# Nanobody substitutions against a bacterial aspartate dehydrogenase

The target was a bacterial aspartate dehydrogenase, possibly just one domain of it: MKFVEKISQKFSKHEKQYDSNCEEPVIRCSICTGEQVAGFLNLSTGKFEEVMLIRTSQDLENFQSEYGITGTIKKIY

Starting nanobody, numbered sequentially along the chain: EVQLVESGGGVVQPGGSLRLSCVASRISIGDSIMAWYRQTPGNQRDWLATITVNGKPRYADSVKGRFTVSRDNAKNTVYLQMNSLRPEDTALYYCRDLFRDYWGQGTLVTVSS

Here is the predicted structure of the unmutated complex.
């Protein structure tokens, strides 16, 4: 496999998974501090599982890339 | 004050149907994920169905094919259509706003002959 193809395959793969039938990716935002935490809301239990702090647009891109998230991520306060 | 108010519960014979409503006040549910649960005495609340912001439904296996969740954002209301009801569906039924963690007070459904 050529080097360019290996790089493309690496960027198209995500190393972690979530079940979109059971979880919704969200960003929880603090009104007081502006702090944003990305994670998953369980659609049956309603529990929010924190995954990572979002300080830059690169952090958000990393979160989406890591989990294979392609749609808009809803912000909640 | 924010309220979720369920209605439409009652007594129905096995095989019958009921439609539950959950009306929200002082919040708009159009940007939230809404869910239905039920509870029998002495037990924890069991998840039944969830409807996402985009209107996509999810169901517990125990009710899949018999219950249908829907939303009408213009009326600020979520519905649970319950068909082919069985005695084991007897419970107190609650709606919940998953983003804001609000619960209704519940509506009683009794399925008996």
């Amino acid at each position: 496999m050529k080097f360019v193809e290996k790089i493309s395959q690496k960027f198209s793969k995500h190393e972690k998974q979530y079940d979109s039938n059971c979880e919704e990716p969200v960003i929880r935002c603090s009104i007081c501090t502006g702090e944003q935490v990305a994670g998953f809301l369980n659609l049956s239990t309603g529990k929010f599982e924190e995954v990572m702090l979002i300080r830059t647009s690169q952090d958000l891109e990393n979160f989406q890339s890591e989990y294979g998230i392609t749609g808009t991520i809803k912000k909640i306060y | 004050e924010v309220q979720l108010v369920e209605s439409g519960g009652g007594v129905v014979q096995p095989g019958g149907s009921l439609r539950l409503s959950c009306v929200a006040s002082r919040i708009s549910i159009g940007d939230s994920i809404m869910a239905w649960y039920r509870q029998t005495p002495g037990n924890q609340r069991d998840w039944l169905a969830t409807i996402t912001v985009n209107g996509k439904p999810r169901y517990a296996d125990s009710v899949k094919g018999r219950f249908t969740v829907s939303r009408d954002n213009a009326k600020n209301t979520v519905y649970l259509q319950m068909n082919s009801l069985r005695p084991e569906d007897t419970a107190l039924y609650y709606c919940r706003d998953l983003f804001r963690d609000y619960w209704g007070q519940g509506t009683l459904v009794t399925v008996s002959s």

All structures and binding outcomes here were computed, with verdicts based on predicted interface quality and no experiments behind them.

## The nanobody's CDR loops

The first mutant put histidine in place of the nanobody's Arg58 (CDR2) and leucine in place of its Arg96 (CDR3), and was expected to reduce affinity. Two positive charges were largely removed, but neither the start nor the mutant docked convincingly, so no contacts could explain the drop. The start remained the running best.

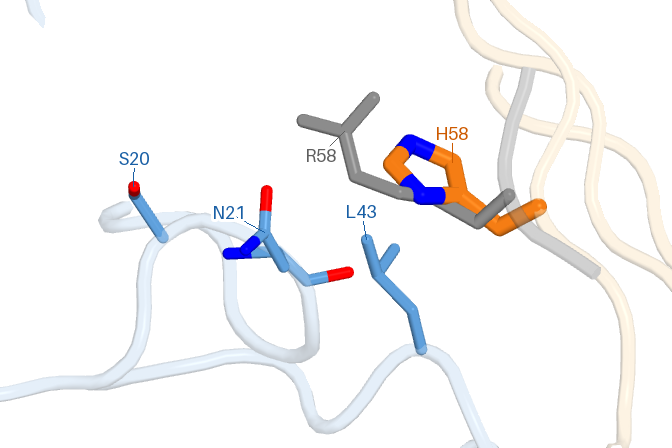
Histidine in place of Arg58, with target Ser20, Asn21 and Leu43; close-ups show the old side chain gray, the new one orange and target residues blue. These views use one predicted model apiece and draw its polar contacts as dashes; the description keeps to bonds found in a majority of the models.

Leucine in place of Ile33 (CDR1), together with lysine in place of Arg96, was also expected to weaken binding. Both substitutions were conservative, preserving hydrophobicity and charge respectively. With no reliable binding mode, the cause stayed unclear, and neither was kept.

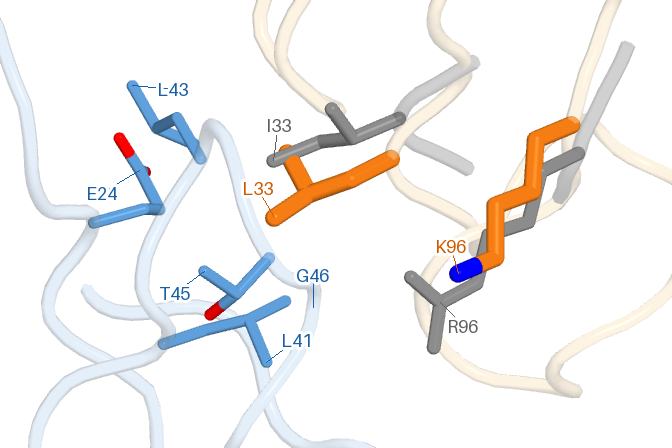
Leucine in place of Ile33 and lysine in place of Arg96, with target Glu24, Leu41, Leu43, Thr45 and Gly46.

With leucine in place of Thr50 (CDR2) and methionine in place of Leu98 (CDR3), predicted affinity again fell below the start's. One position lost a hydroxyl and the other gained flexibility, but the docking was too uncertain to interpret either. Both were dropped.

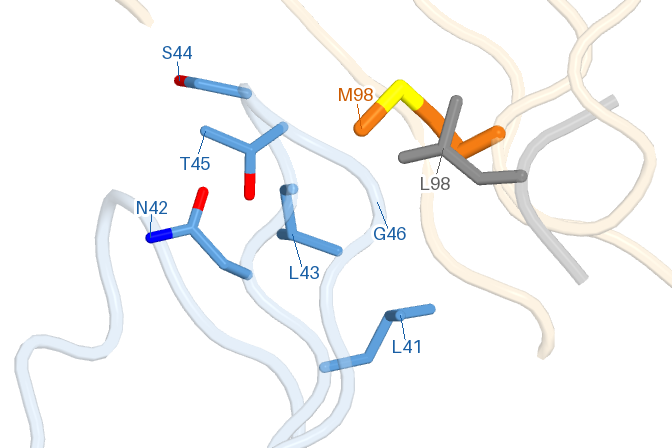
Methionine in place of Leu98, with the target stretch from Leu41 to Gly46.

Leucine in place of Pro57 (CDR2) was expected to enhance affinity, and this mutant became the running best. The complex now had a credible arrangement, although Leu57 itself made no lasting contact with the target. The effect was presumably indirect: replacing proline frees the backbone and restores an amide hydrogen, which may have let CDR2 position its other residues better.

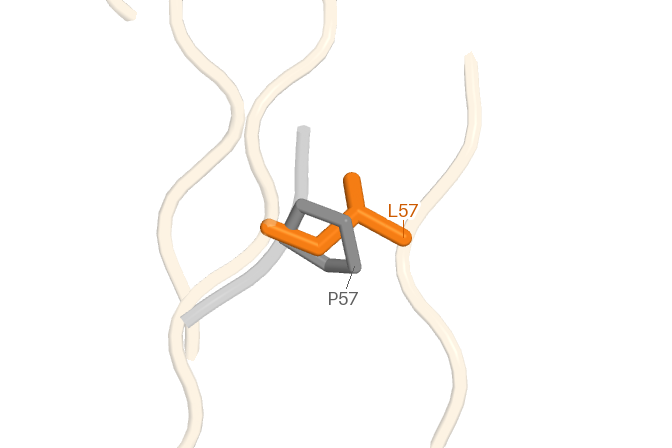
Leucine in place of Pro57, with no target residue near enough to draw.

## Facing the target's Leu43 loop and Lys74

A mutant with phenylalanine in place of Thr50 and tryptophan in place of Phe99 (CDR3) was expected to reduce affinity sharply. Thr50 had hydrogen-bonded to the backbone of target Leu43 and packed against that residue, while Phe99 had rested on target Val26, Leu41, Lys74 and Ile76. The mutant no longer docked reliably and was discarded. Losing the hydroxyl or crowding either site with a larger ring could have been responsible.

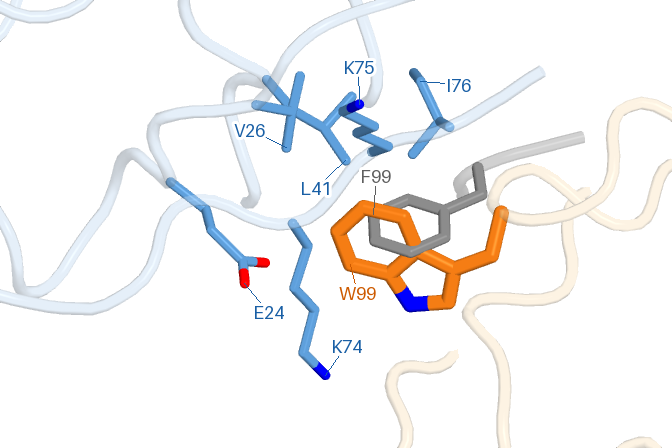
Tryptophan in place of Phe99, with target Glu24, Val26, Leu41, Lys74 and Ile76.

Predicted affinity rose with valine in place of Ile29 and glutamate in place of Asp31, both in CDR1, and the pair joined Leu57 in the running best. Position 29 had no consistent target contact before or after, and both acids at 31 formed a salt bridge with target Lys74. Glutamate's extra reach may have suited that bridge, but the contacts did not show which substitution helped.

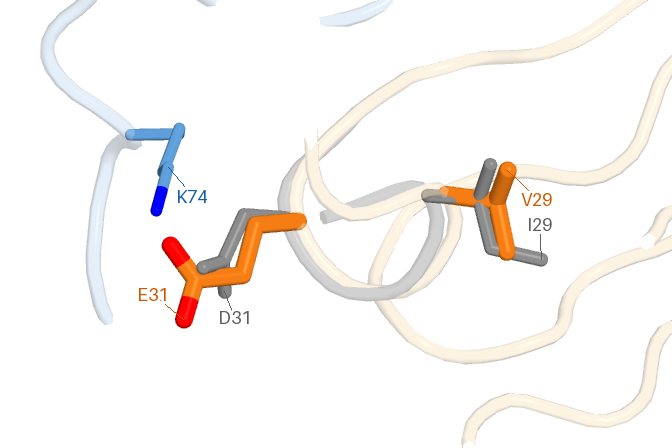
Glutamate in place of Asp31 and valine in place of Ile29, with target Lys74.

Glutamine in place of Ile33, combined with valine in place of Arg96, was expected to cost a great deal of affinity. Ile33 had packed against target Glu24 and Leu43, and Arg96 had donated a hydrogen bond to the backbone of target Thr45. Valine's side chain cannot make that bond, and glutamine brought a polar group to a partly greasy spot. Either could explain why no dependable complex formed, and both were dropped.

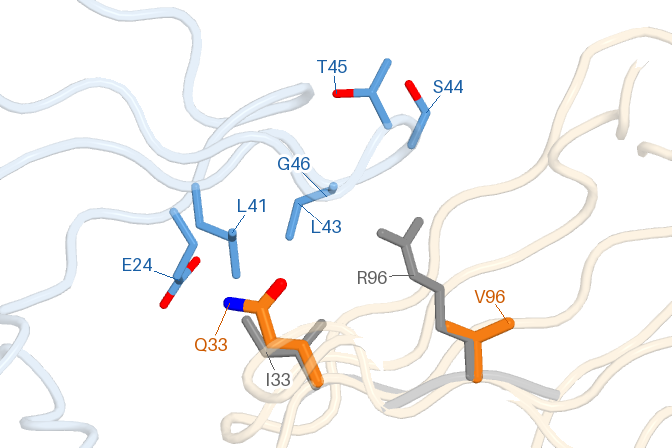
Glutamine in place of Ile33 and valine in place of Arg96, overlaid on the earlier pose with target Glu24, Leu41, Leu43 and Thr45.

For asparagine in place of Thr52 (CDR2) plus proline in place of Arg96, the expectation was reduced affinity, so the running best stood. Position 52 traded packing on target Leu43 for packing and a hydrogen bond with target Glu24, while Pro96 lost the link to target Thr45.

The whole nanobody also shifted. Its Ile33 moved from target Leu43 to target Lys74, to which its Glu31 gained a backbone hydrogen bond. Its framework residues Tyr37 and Trp47 lost their bonds to the backbone of target Ser44 and Leu43, respectively, though Trp47 now packed on the latter. The new contacts apparently did not make up for the looser hold on that loop's backbone.

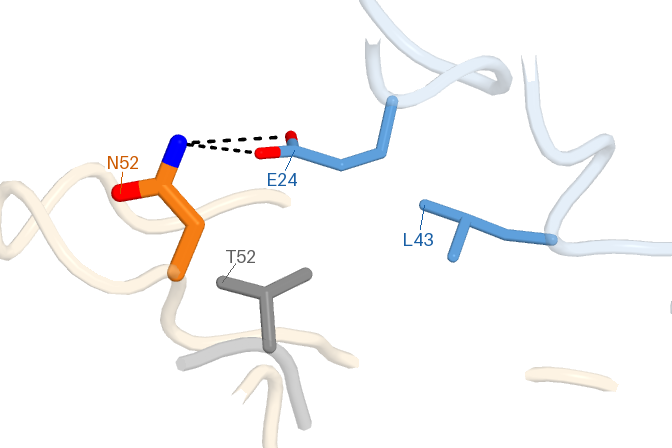
Asparagine in place of Thr52, with target Glu24 and Leu43.

Leucine in place of Ile33 and asparagine in place of Thr50 together were expected to reduce affinity severely, and neither was retained. Both original residues had touched target Leu43, and the mutant had no trustworthy binding mode. Asparagine can donate a hydrogen bond, but its longer reach may not have matched threonine's geometry. Leucine's different branching could also have contributed.

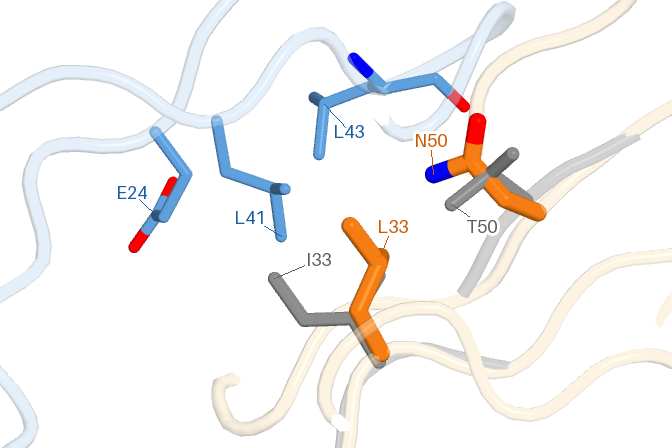
Leucine in place of Ile33 and asparagine in place of Thr50, overlaid on the earlier pose with target Glu24, Leu41 and Leu43.

## Across the target's Ser20, Asn21 and Leu43 loops

A large loss of affinity was predicted for asparagine in place of Arg58 with glycine in place of Arg96. Arg58 had hydrogen-bonded to the backbone of target Ser20 and Asn21, and had also bonded to and packed against the Asn21 side chain. Shortening both arginines plausibly released that loop and target Thr45 at once. The docking became unreliable, and the mutant was set aside.

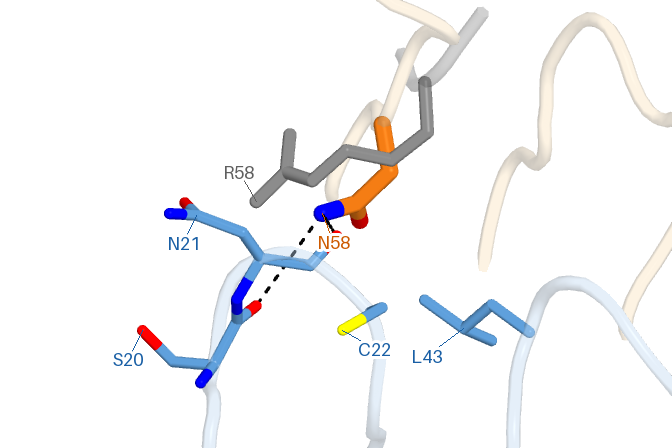
Asparagine in place of Arg58, with target Ser20, Asn21, Cys22 and Leu43.

The mutant carrying proline in place of Thr50 and serine in place of Arg96 was likewise expected to bind far more weakly, and was rejected. It had no convincing docked structure. Proline lacks a hydroxyl for the backbone of target Leu43, and serine was probably too short to reach target Thr45.

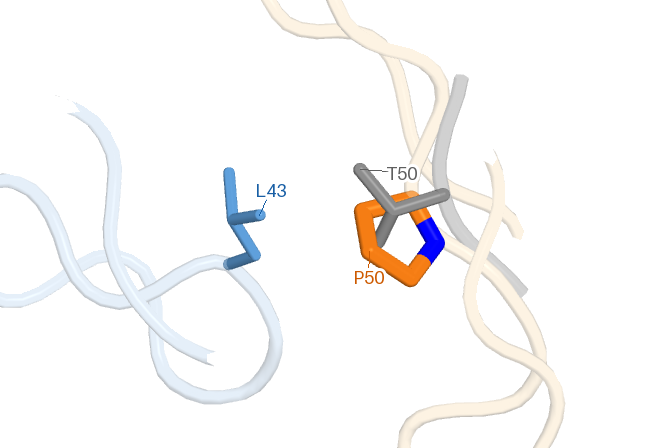
Proline in place of Thr50, overlaid on the earlier pose with target Leu43.

Leucine in place of Arg58, paired with tyrosine in place of Phe99, was expected to enhance affinity, making this the running best. Tyr99 kept the ring's packing on target Leu41, Lys74 and Ile76 and added packing and a hydrogen bond with target Glu24, a natural partner for its hydroxyl. Leu58 gave up arginine's polar contacts and settled against hydrophobic target Leu43.

Elsewhere, the nanobody's Lys56 gained a hydrogen bond to target Asn21, while its Trp47 lost the backbone bond to target Leu43 and its Thr50 stopped packing there. Arg58 was evidently replaceable in this setting, though the gain could not be assigned to either substitution alone.

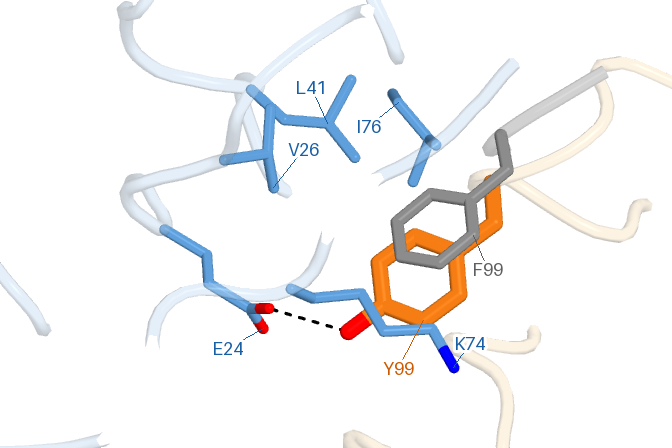
Tyrosine in place of Phe99, with target Glu24, Val26, Leu41, Lys74 and Ile76.

## CDR1 and CDR2 around target Glu24 and Leu43

Histidine in place of Ser32 (CDR1) and alanine in place of Ile33 were expected to leave affinity essentially unchanged, and were not adopted. Position 32 had no stable target contact either way. Ala33 only grazed target Glu24 and Leu43, while the nanobody's Val53 began packing on target Lys74. Isoleucine's bulk therefore seemed dispensable, suggesting that the earlier losses involving position 33 came from an ill-fitting replacement or the accompanying substitution.

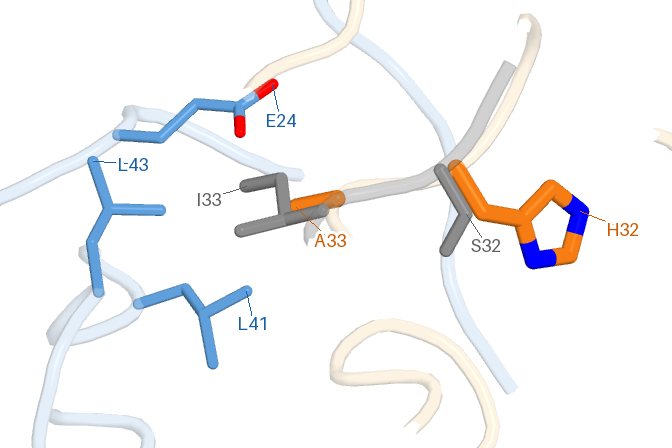
Alanine in place of Ile33 and histidine in place of Ser32, with target Glu24, Leu41 and Leu43.

Predicted affinity also held about level with leucine in place of Ser28 (CDR1) and histidine in place of Ser32. Neither position engaged the target consistently before or after, so the larger side chains probably had nothing to act on. The running best was unchanged.

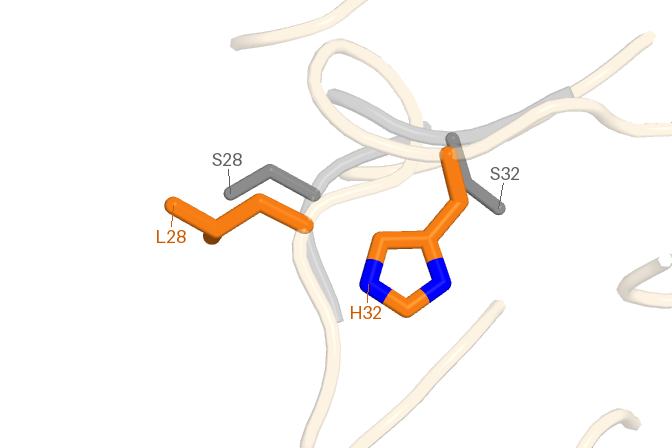
Leucine in place of Ser28 and histidine in place of Ser32, with no target residue within drawing range.

Valine in place of Thr50, alongside lysine in place of Arg96, was expected to reduce affinity drastically. Valine matches threonine's shape without the hydroxyl, and lysine keeps arginine's charge without its broad guanidinium group. The mutant could not be docked with confidence and was dropped. Shape and charge alone apparently could not replace the bonds to the backbone of target Leu43 and Thr45, though either substitution might have done most of the damage.

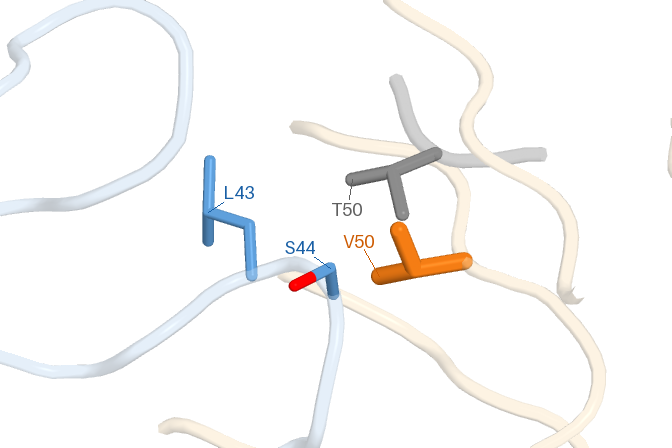
Valine in place of Thr50, with target Leu43 and Ser44.

Alanine in place of Ile33 with serine in place of Val53 (CDR2) was expected to enhance affinity, and both entered the running best. Ala33 again only brushed target Glu24 and Leu43, and Ser53 lightly touched target Lys74, where valine had made no regular contact. The nanobody's Glu31 recovered its salt bridge with that lysine, while its Lys56 lost the hydrogen bond to target Asn21. Smaller side chains may have made room for the bridge. Alanine's earlier neutral showing hinted that serine mattered, but serine was never introduced alone.

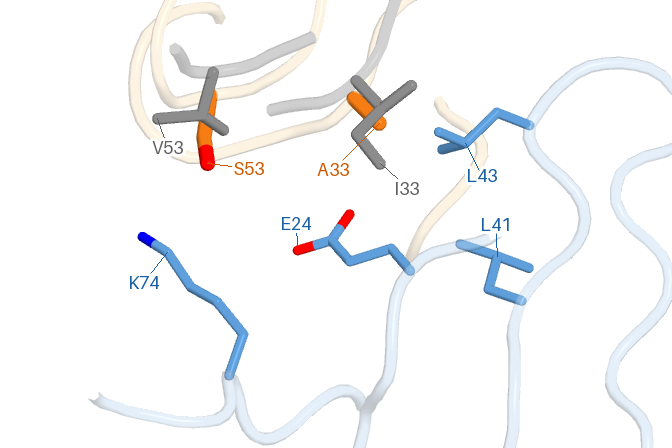
Alanine in place of Ile33 and serine in place of Val53, with target Glu24, Leu41, Leu43 and Lys74.

Lysine in place of Ser53 was expected to reduce affinity, and serine stayed. Lys53 formed a salt bridge with target Glu24, and the nanobody's Lys56 regained its bond to target Asn21, so the added contacts did not explain the loss. Possibly the long, positive side chain sat too close to target Lys74, or competed with the nanobody's Tyr99 for target Glu24.

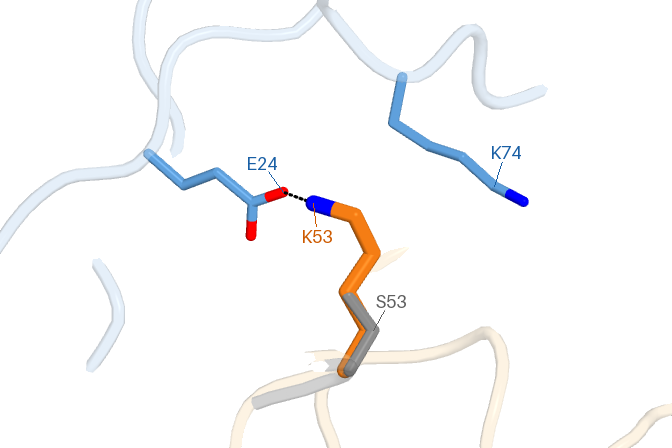
Lysine in place of Ser53, with target Glu24 and Lys74.

## The whole interface

The best design overall carried Val29, Glu31, Ala33, Ser53, Leu57, Leu58 and Tyr99. It was expected to bind far more strongly than the start, although its modelled interface was only moderately confident.

Final nanobody: EVQLVESGGGVVQPGGSLRLSCVASRISVGESAMAWYRQTPGNQRDWLATITSNGKLLYADSVKGRFTVSRDNAKNTVYLQMNSLRPEDTALYYCRDLYRDYWGQGTLVTVSS

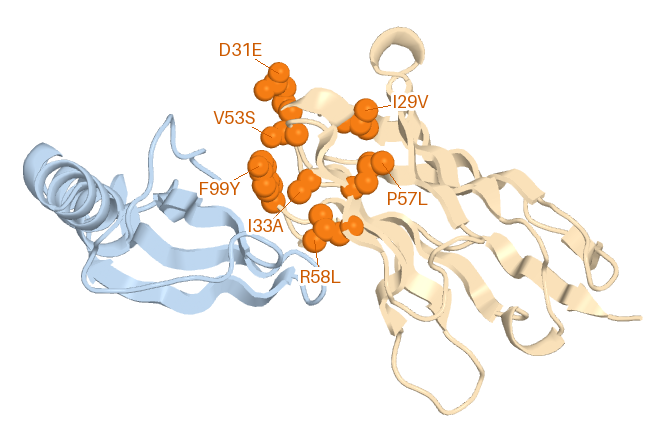
The final complex, with the target pale blue, the nanobody pale orange and side chains that differ from the start as orange spheres.

The predictions favored gripping the target's Leu43 to Thr45 loop by its backbone, with hydrogen bonds from the nanobody's Thr50, Tyr37 and Arg96 to target Leu43, Ser44 and Thr45, respectively. The nanobody's Thr52, Leu58 and Leu98 packed around target Leu43, and its Tyr37 and Trp47 against target Ser44.

Beyond that loop, they favored an aromatic ring at nanobody position 99 over target Leu41, Lys74 and Ile76, with a hydroxyl for target Glu24. An acid at 31 paired with target Lys74, and the nanobody's Lys56 held the backbone of target Ser20 while packing on target Asn21. Small residues suited nanobody positions 33 and 53, and leucine was preferred to proline at 57.

They disfavored lysine at 53, despite its salt bridge, and gave no reward for enlarging positions 28 and 32. Every mutant that replaced Thr50 or Arg96 lost predicted affinity, so both looked best left alone, although neither was ever changed on its own.